Scientist: The target is a Treponema VapC family toxin from a type II toxin-antitoxin system.

Target sequence: MNIVLDASAAIEMALNMKHASLFKEICANADCIFAPDIYPSEITNVFWKYRNFSSLDTTICEKGIEYCIELIDDFIHTKLLCNKAYKESIKYRHPVYDMFYLIVAQKYNAKLLTRDKKLAKISAEMNIEVISY

Starting nanobody sequence: QVQLQESGGGLVQAGGSLRLSCTASGRLRGIRVMGWFRQAPGKEREFVATVYWSDGSTDYADSVKGRFTISRDNAKNTVYLQMNSLKPEDTAVYYCAAPFFTLFLREENFDYWGQGTQVTVSS

In silico complex, binder last:
Amino acid sequence: MNIVLDASAAIEMALNMKHASLFKEICANADCIFAPDIYPSEITNVFWKYRNFSSLDTTICEKGIEYCIELIDDFIHTKLLCNKAYKESIKYRHPVYDMFYLIVAQKYNAKLLTRDKKLAKISAEMNIEVISY
Amino acid sequence: QVQLQESGGGLVQAGGSLRLSCTASGRLRGIRVMGWFRQAPGKEREFVATVYWSDGSTDYADSVKGRFTISRDNAKNTVYLQMNSLKPEDTAVYYCAAPFFTLFLREENFDYWGQGTQVTVSS
């Protein structure tokens, strides 16, 4: 099965949070893991926040960034998706950045893995299978 | 989806040496570190050593520092444990293990385990 992995689920796994083992099982058994090419920037910013606001060790943050990026098998160029993302964000009243994840999920017939409840709700409205905890 | 296969265990006299190997196969996505644990009869499984594949950095249990050396061959997806100056208390089943995608290398975070290989050190 194909998976789209968003930053919240990746962070859940990387930091071994409450639902990490469930996401790990799904990712370990996936045929291909996709993400839009904004995902590396989002991951990097999340670890910057952990270092600066939660005092997470900088070496741990650097490894976390590397691990989260390398888990993705294929990054999808968002440059080609901007018009559709804009139209969908208006239709569903949701930020453009998150719509890239849903558009990639539609394109590759993939299940979305996320901790974001709003994104999961919109995913269901778009008939995209979602795994959220 | 990931399989770990140990080899190299056996019987050896105290003071002797053994070299264990562990080869990983299958989908290695998310595997960035591999290591060894051991379990003696009637005792809890304990950490022995780890190695990171990218830079070769290592960590060791205090009880084996200076006697054991972990190394890797990235081309063969294999890690080695060179065990020197073996003592009877090193007698255990040695397990190769790898975590899927974790930053915290505690035993509970290791998801893939080999079948184990017996090491017996006679006095």

Colleague: All structures and changes in binding discussed here are computed predictions, with no measurement to confirm them.

Scientist: Numbering sequentially along each chain, the first mutant changes binder Arg29 to Trp, in CDR1. The arginine hydrogen-bonds to the target backbone at Cys27, Ala30 and Asp31, lies against Ile33 and Leu71, and forms a salt bridge with Asp73. What happens?

Colleague: It is disfavored by the calculation, and no reliable bound arrangement emerges. Tryptophan probably cannot replace the arginine's charge and spread of hydrogen-bond donors.

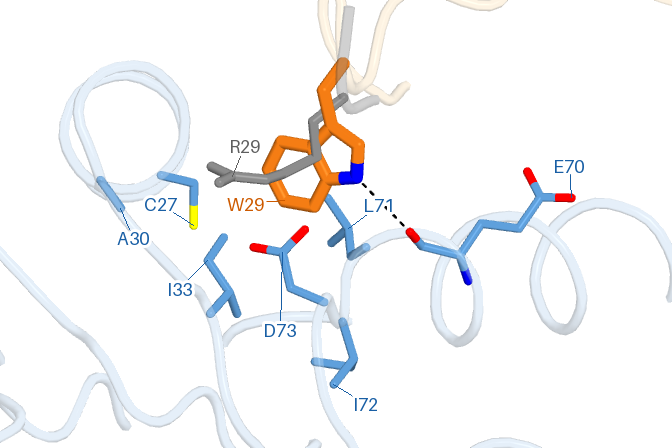
Binder Arg29 to Trp, with the old side chain gray, the new one orange, and target residues including Cys27, Ile33 and Asp73 blue. Throughout, dashed lines are the polar contacts of just the one model drawn; the text counts only contacts that most of the models share.

Scientist: What about Ser54 to Arg in CDR2 with Thr102 to Trp in CDR3? The serine only grazes target Glu66, and the threonine brushes target Lys24 and Tyr67.

Colleague: The calculation is indifferent, so we keep the starting sequence as the working design. Arg54 forms salt bridges with target Glu66 and Glu70, Trp102 meets target Asn16, and binder Arg27 pairs with target Asp31. These added contacts do not explain the unchanged outcome.

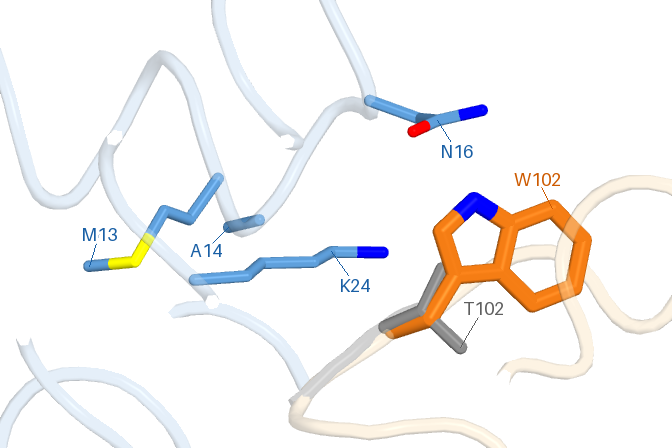
Binder Thr102 to Trp, with target Met13, Ala14, Asn16 and Lys24.

Scientist: Suppose we combine Arg29 to Phe with Leu103 to Trp. The arginine holds the target backbone and Asp73, while the CDR3 leucine sits among target Ala14, Ile60, Lys63, Gly64 and Tyr67.

Colleague: That mutant is disfavored and cannot be placed with confidence. Lost polar bonds or crowding around the tryptophan could each be responsible.

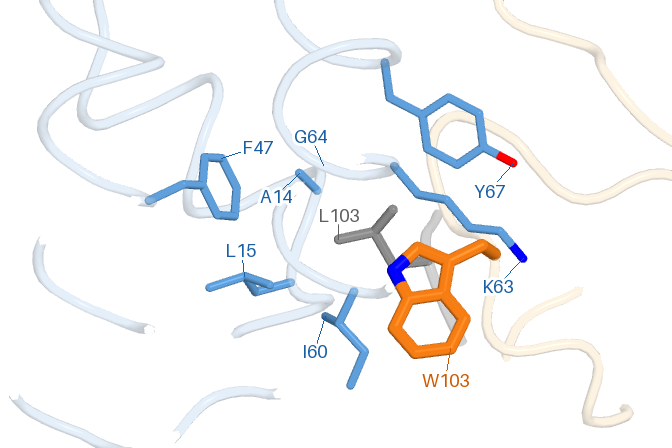
Binder Leu103 to Trp, with target Ala14, Ile60, Gly64 and Tyr67.

Scientist: And Arg29 to Lys, at that same site by the target backbone and Asp73?

Colleague: It comes out about level and is not kept. Lysine retains the salt bridge to target Asp73, touches Leu71 and bonds to the backbone of Ile72 instead. The backbone of binder Phe100 also gains a hydrogen bond to target Lys24. A flexible, positive side chain seems an adequate substitute.

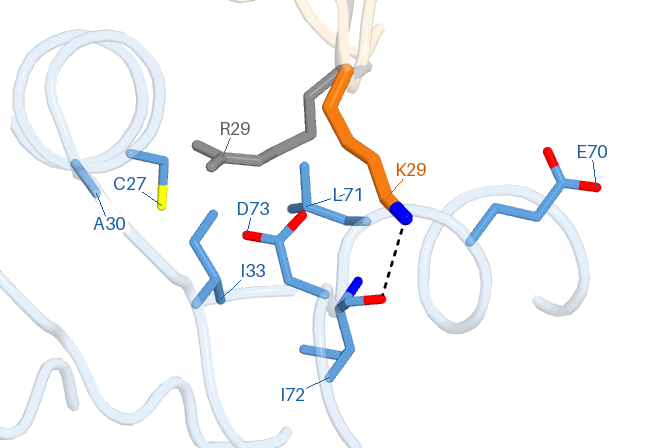
Binder Arg29 to Lys, with target Leu71, Ile72 and Asp73.

Scientist: How does Arg29 to Ile fare alongside Asn109 to Val? The arginine pairs with target Asp73, and the asparagine, in CDR3, hydrogen-bonds to target Asn16.

Colleague: The calculation disfavors the pair and finds no dependable complex. Neither new side chain can hydrogen-bond, which may matter, though their effects cannot be separated.

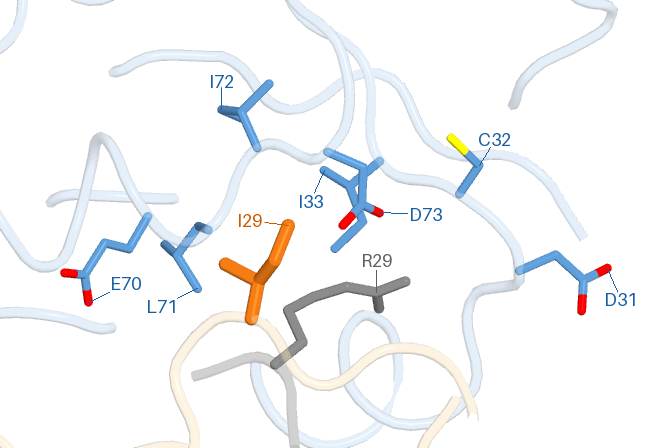
Binder Arg29 to Ile, with target Asp31, Ile33, Leu71 and Asp73.

Scientist: Besides its polar partners, the arginine touches target Ile33 and Leu71. What does Arg29 to Leu do alone?

Colleague: It is disfavored, with the binding geometry left uncertain. Hydrophobic character apparently does not make up for the lost charge and hydrogen bonds.

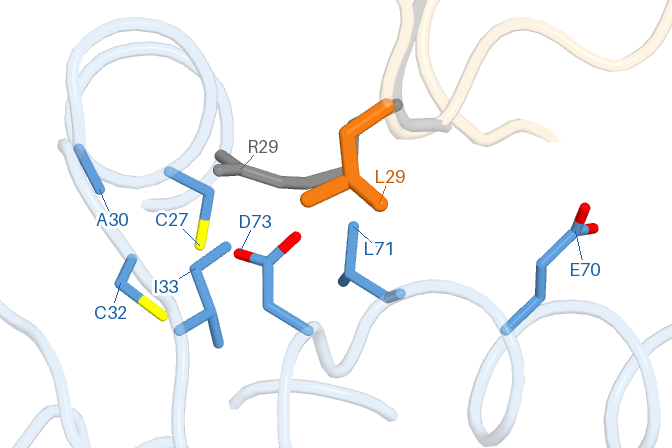
Binder Arg29 to Leu, with target Ile33, Leu71 and Asp73.

Scientist: Take Tyr52 to His with Phe101 to Trp. The CDR2 tyrosine rests against target Lys63 and hydrogen-bonds to it. The CDR3 phenylalanine nestles among target Met13, Ala14, Tyr67, Cys68 and Leu71.

Colleague: This mutant is disfavored by the calculation and has no convincing placement. Tryptophan may overfill that hydrophobic site, or histidine may offer the lysine too little surface.

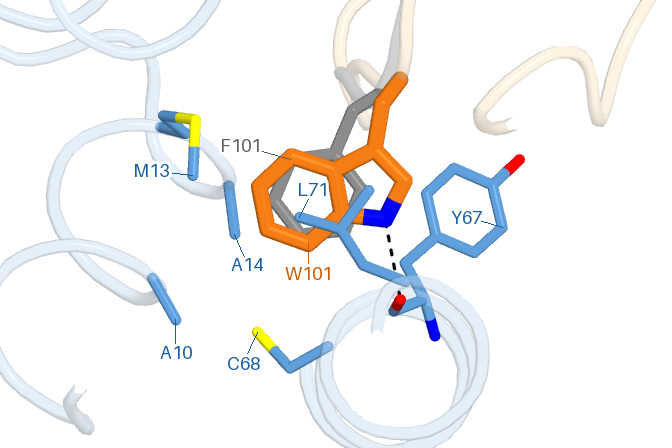
Binder Phe101 to Trp, with target Met13, Tyr67, Cys68 and Leu71.

Scientist: What of Tyr52 to Trp with Ser57 to Asp, both in CDR2? The tyrosine contacts target Lys63, while the serine has no lasting partner.

Colleague: The calculation favors this mutant, and both edits enter the working design. Trp52 lies against target Lys63 and Tyr67, and Asp57 forms a salt bridge with that lysine. Binder Ser54 gains a hydrogen bond to target Glu66, although binder Arg32 loses its bridge to target Glu70. A broad ring beside the lysine's hydrocarbon stem and an acid at its tip plausibly suit it, but neither edit is isolated here.

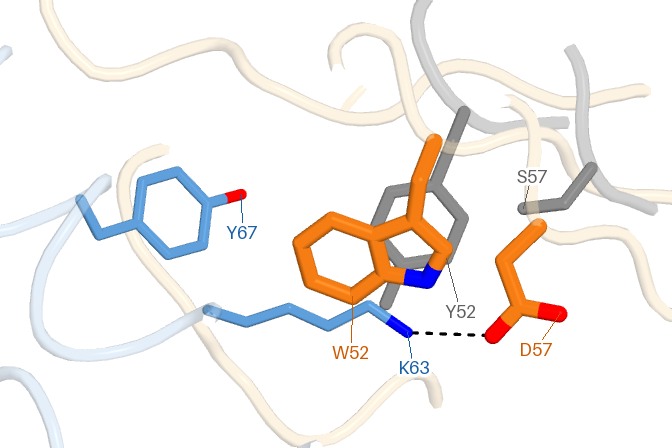
Binder Tyr52 to Trp and Ser57 to Asp, with target Lys63 and Tyr67.

Scientist: From there, consider Leu103 to Phe. The leucine fits between target Ala14 and the helix bearing Ile60, Lys63, Gly64 and Tyr67.

Colleague: It is strongly disfavored, and no trustworthy complex is predicted. The space is probably too tight for a rigid aromatic ring, which would also fit the earlier mutant with tryptophan here.

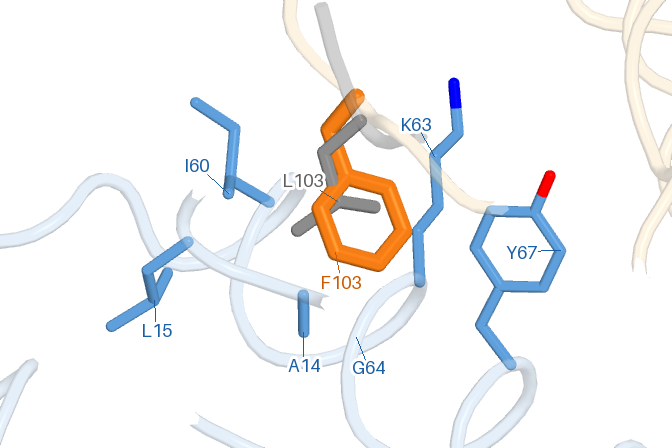
Binder Leu103 to Phe, with target Ala14, Ile60, Gly64 and Tyr67.

Scientist: And Phe101 to Leu? The ring contacts target Met13, Ala14, Tyr67, Cys68 and Leu71, and its backbone now bonds to target Lys24.

Colleague: The calculation disfavors it. Of those target partners, leucine keeps only Met13 and Tyr67, suggesting that it is too small to fill the site.

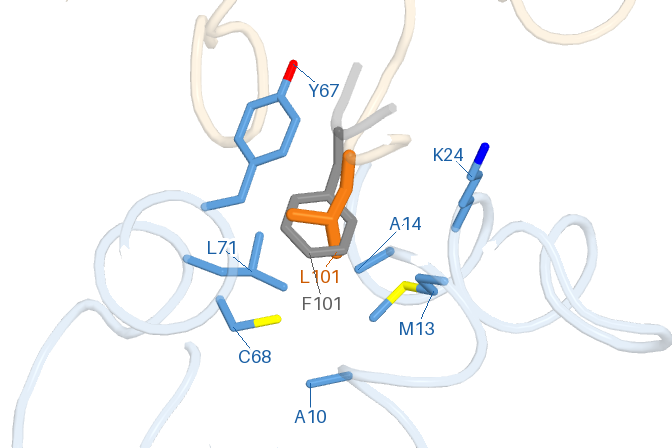
Binder Phe101 to Leu, with target Met13, Ala14, Tyr67, Cys68 and Leu71.

Scientist: What happens with Phe104 to Val? In the working design, this CDR3 ring leans on target Leu15 and Asn16.

Colleague: That edit is favored and carried forward. Valine touches the same residues. The backbones of binder Gly30 and Phe101 gain hydrogen bonds to target Tyr67, while Phe101 gives up its bond to target Lys24. A smaller side chain may let the loops settle more comfortably.

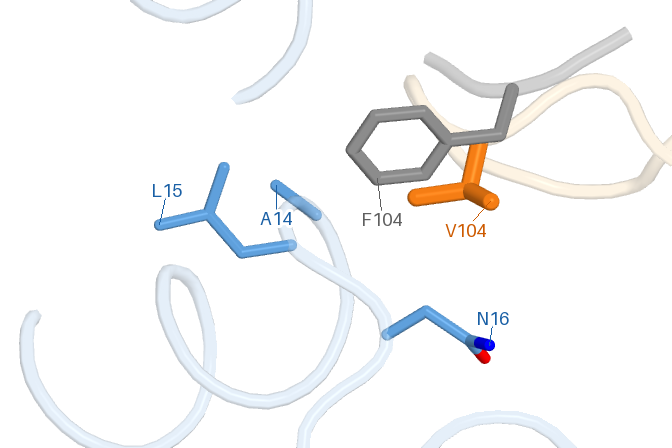
Binder Phe104 to Val, with target Ala14, Leu15 and Asn16.

Scientist: How about Leu103 to Ile? The leucine now touches target Ala14, Phe47, Ile60, Lys63 and Gly64, with a backbone-to-backbone hydrogen bond to Ala14.

Colleague: It is disfavored by the calculation. Isoleucine keeps the backbone bond, but trades packing against target Ala14 and Phe47 for Leu15 and Tyr67. Since the side chains are the same size, branching nearer the backbone probably spoils the fit.

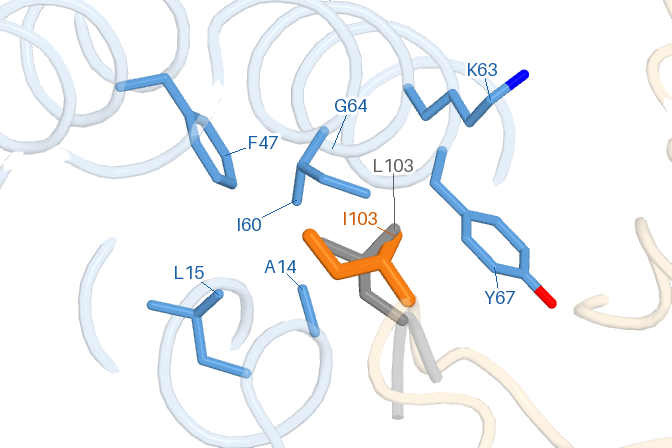
Binder Leu103 to Ile, with target Ala14, Leu15, Phe47 and Tyr67.

Scientist: In CDR1, what does Arg32 to Phe do? In the current model, the arginine forms salt bridges with target Glu66 and Glu70 and lies against Tyr67.

Colleague: The calculation favors it, so Phe32 joins the working design. The ring rests on target Tyr67 and Glu70. That tyrosine also gains contact with binder Ser54, while losing its bonds to the binder backbone. Aromatic packing may be worth more here than salt bridges, whose charges must compete with water.

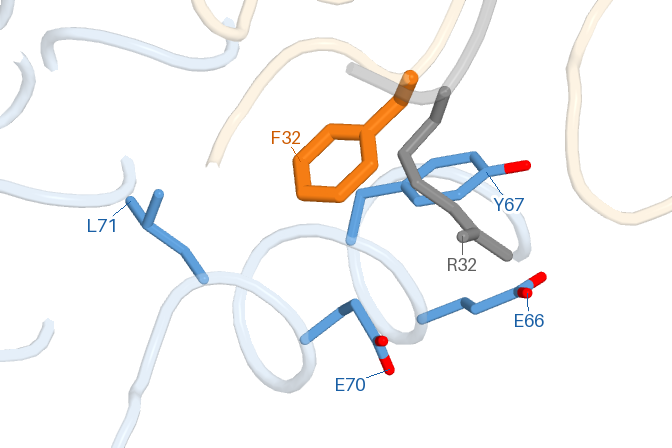
Binder Arg32 to Phe, with target Glu66, Tyr67 and Glu70.

Scientist: Now take Arg29 to Trp with Phe32 to Tyr. The arginine still engages the target backbone, Ile33 and Asp73, and the phenylalanine covers target Tyr67 and Glu70.

Colleague: Together they are disfavored. Tyr32 keeps the same partners, whereas Trp29 touches target Cys27, Ile33 and Leu71 without the arginine's polar bonds. That loss is the likelier cause, given the earlier result for Trp29 alone.

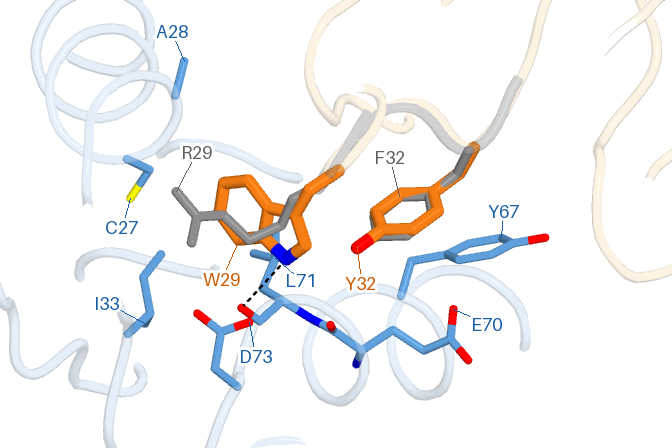
Binder Arg29 to Trp and Phe32 to Tyr, with target Ile33, Tyr67, Glu70 and Asp73.

Scientist: What about Asn109 to Ala, where the asparagine hydrogen-bonds to target Asn16?

Colleague: It is neither favored nor disfavored, and Asn109 stays. The alanine's backbone bonds to target Lys24, and binder Thr102 bonds to the target backbone at Met13 and Ala14. The asparagine's bond appears dispensable, or perhaps these offset its loss.

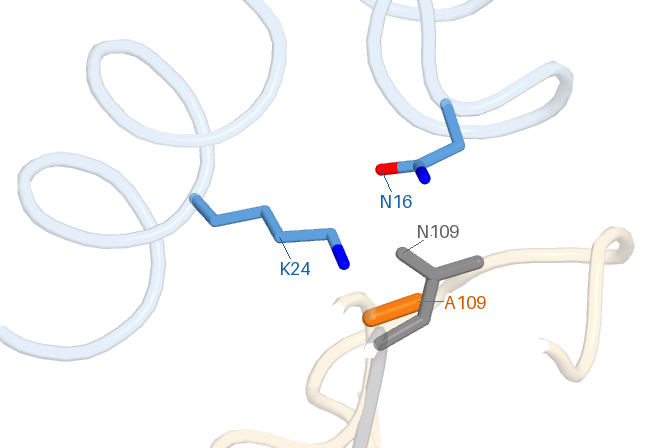
Binder Asn109 to Ala, with target Asn16 and Lys24.

Scientist: And Arg29 to Met with Asp57 to Glu? The arginine holds the target backbone, Ile33 and Asp73, and the aspartate pairs with target Lys63.

Colleague: The calculation disfavors this mutant. Glu57 preserves its salt bridge, but Met29 retains only the contact with target Ile33. I suspect the missing polar bonds, though the methionine is not assessed alone.

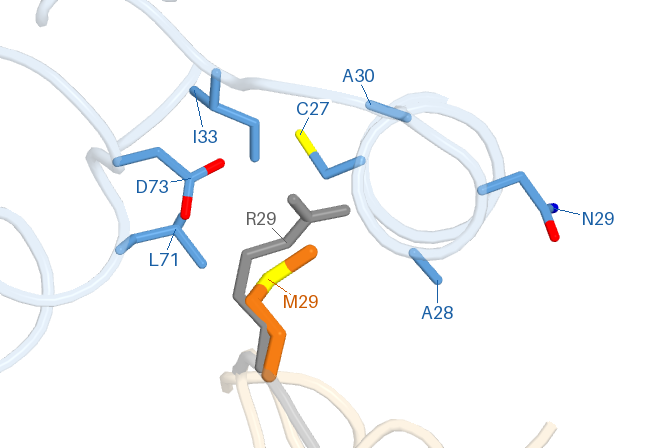
Binder Arg29 to Met, with target Cys27, Ala30, Ile33 and Asp73.

Scientist: Suppose we pair Arg29 to Asp with Ser54 to Ala. The arginine has those same partners, and the serine hydrogen-bonds to target Glu66 and touches Tyr67.

Colleague: That combination is heavily disfavored. Asp29 makes no persistent contact, and Ala54 only skims target Glu66 and Tyr67. Repulsion from target Asp31 and Asp73 is plausible, and losing the serine's hydroxyl may add to the cost.

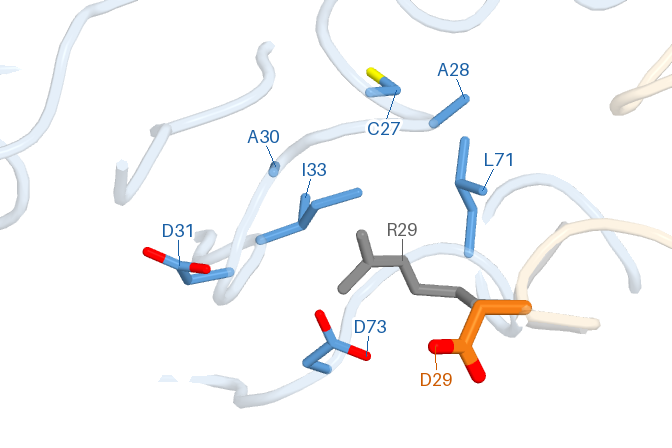
Binder Arg29 to Asp, with target Asp31, Ile33 and Asp73.

Scientist: What does Asp57 to Ser do, given the aspartate's salt bridge with target Lys63?

Colleague: The calculation sees little difference, so Asp57 remains. Serine hydrogen-bonds to the same lysine. This suggests that Trp52 supplies most of the earlier joint gain, although the surrounding design has since changed.

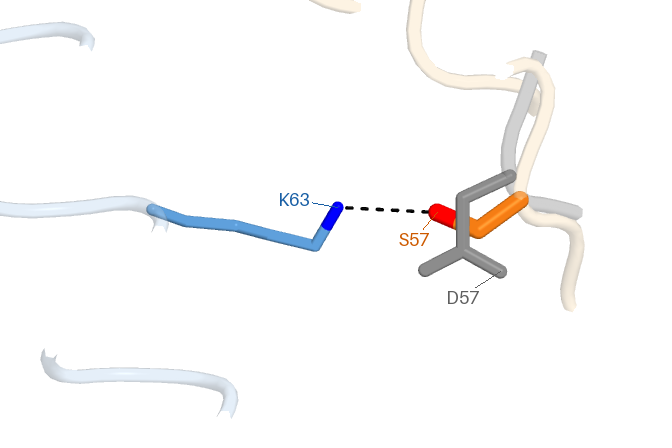
Binder Asp57 to Ser, with target Lys63.

Scientist: Which design comes out best overall?

Colleague: The one carrying Arg32 to Phe, Tyr52 to Trp, Ser57 to Asp and Phe104 to Val. It is strongly favored over the start by the calculation, with moderate confidence in its predicted interface.

Final sequence: QVQLQESGGGLVQAGGSLRLSCTASGRLRGIFVMGWFRQAPGKEREFVATVWWSDGDTDYADSVKGRFTISRDNAKNTVYLQMNSLKPEDTAVYYCAAPFFTLVLREENFDYWGQGTQVTVSS

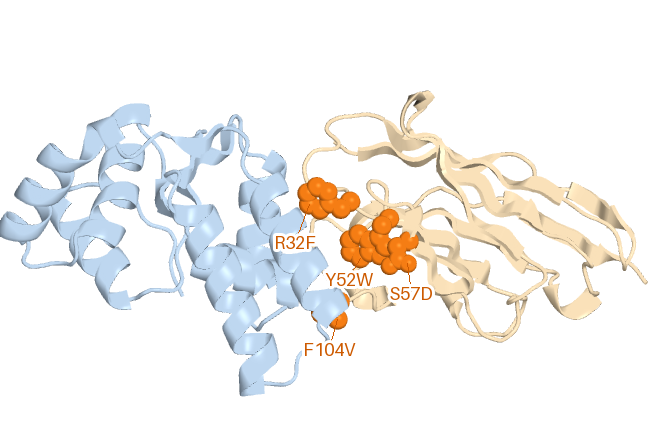
The whole final complex, with the target pale blue, the binder pale orange and side chains that differ from the start as orange spheres.

Scientist: So what does this target want from a binder?

Colleague: The predictions favor a closely fitted hydrophobic CDR3. Binder Phe101 fills the site around target Met13, Cys68 and Leu71, binder Leu103 fits between target Ala14, Phe47 and Gly64, and a compact valine suits binder position 104. Binder Phe100 covers target Lys24, Cys27, Ala28 and Leu71, though no mutant tests it.

They also favor aromatic rings at binder positions 32 and 52, against the target helix from Lys63 to Glu70, and a long positive side chain, arginine or lysine, at binder position 29 facing target Asp73 and the nearby backbone. Binder positions 57 and 109 appear more forgiving.

The binder edits to avoid, on these predictions, are hydrophobic or acidic residues at 29, shrinking 101 to leucine, and an aromatic ring or isoleucine at 103.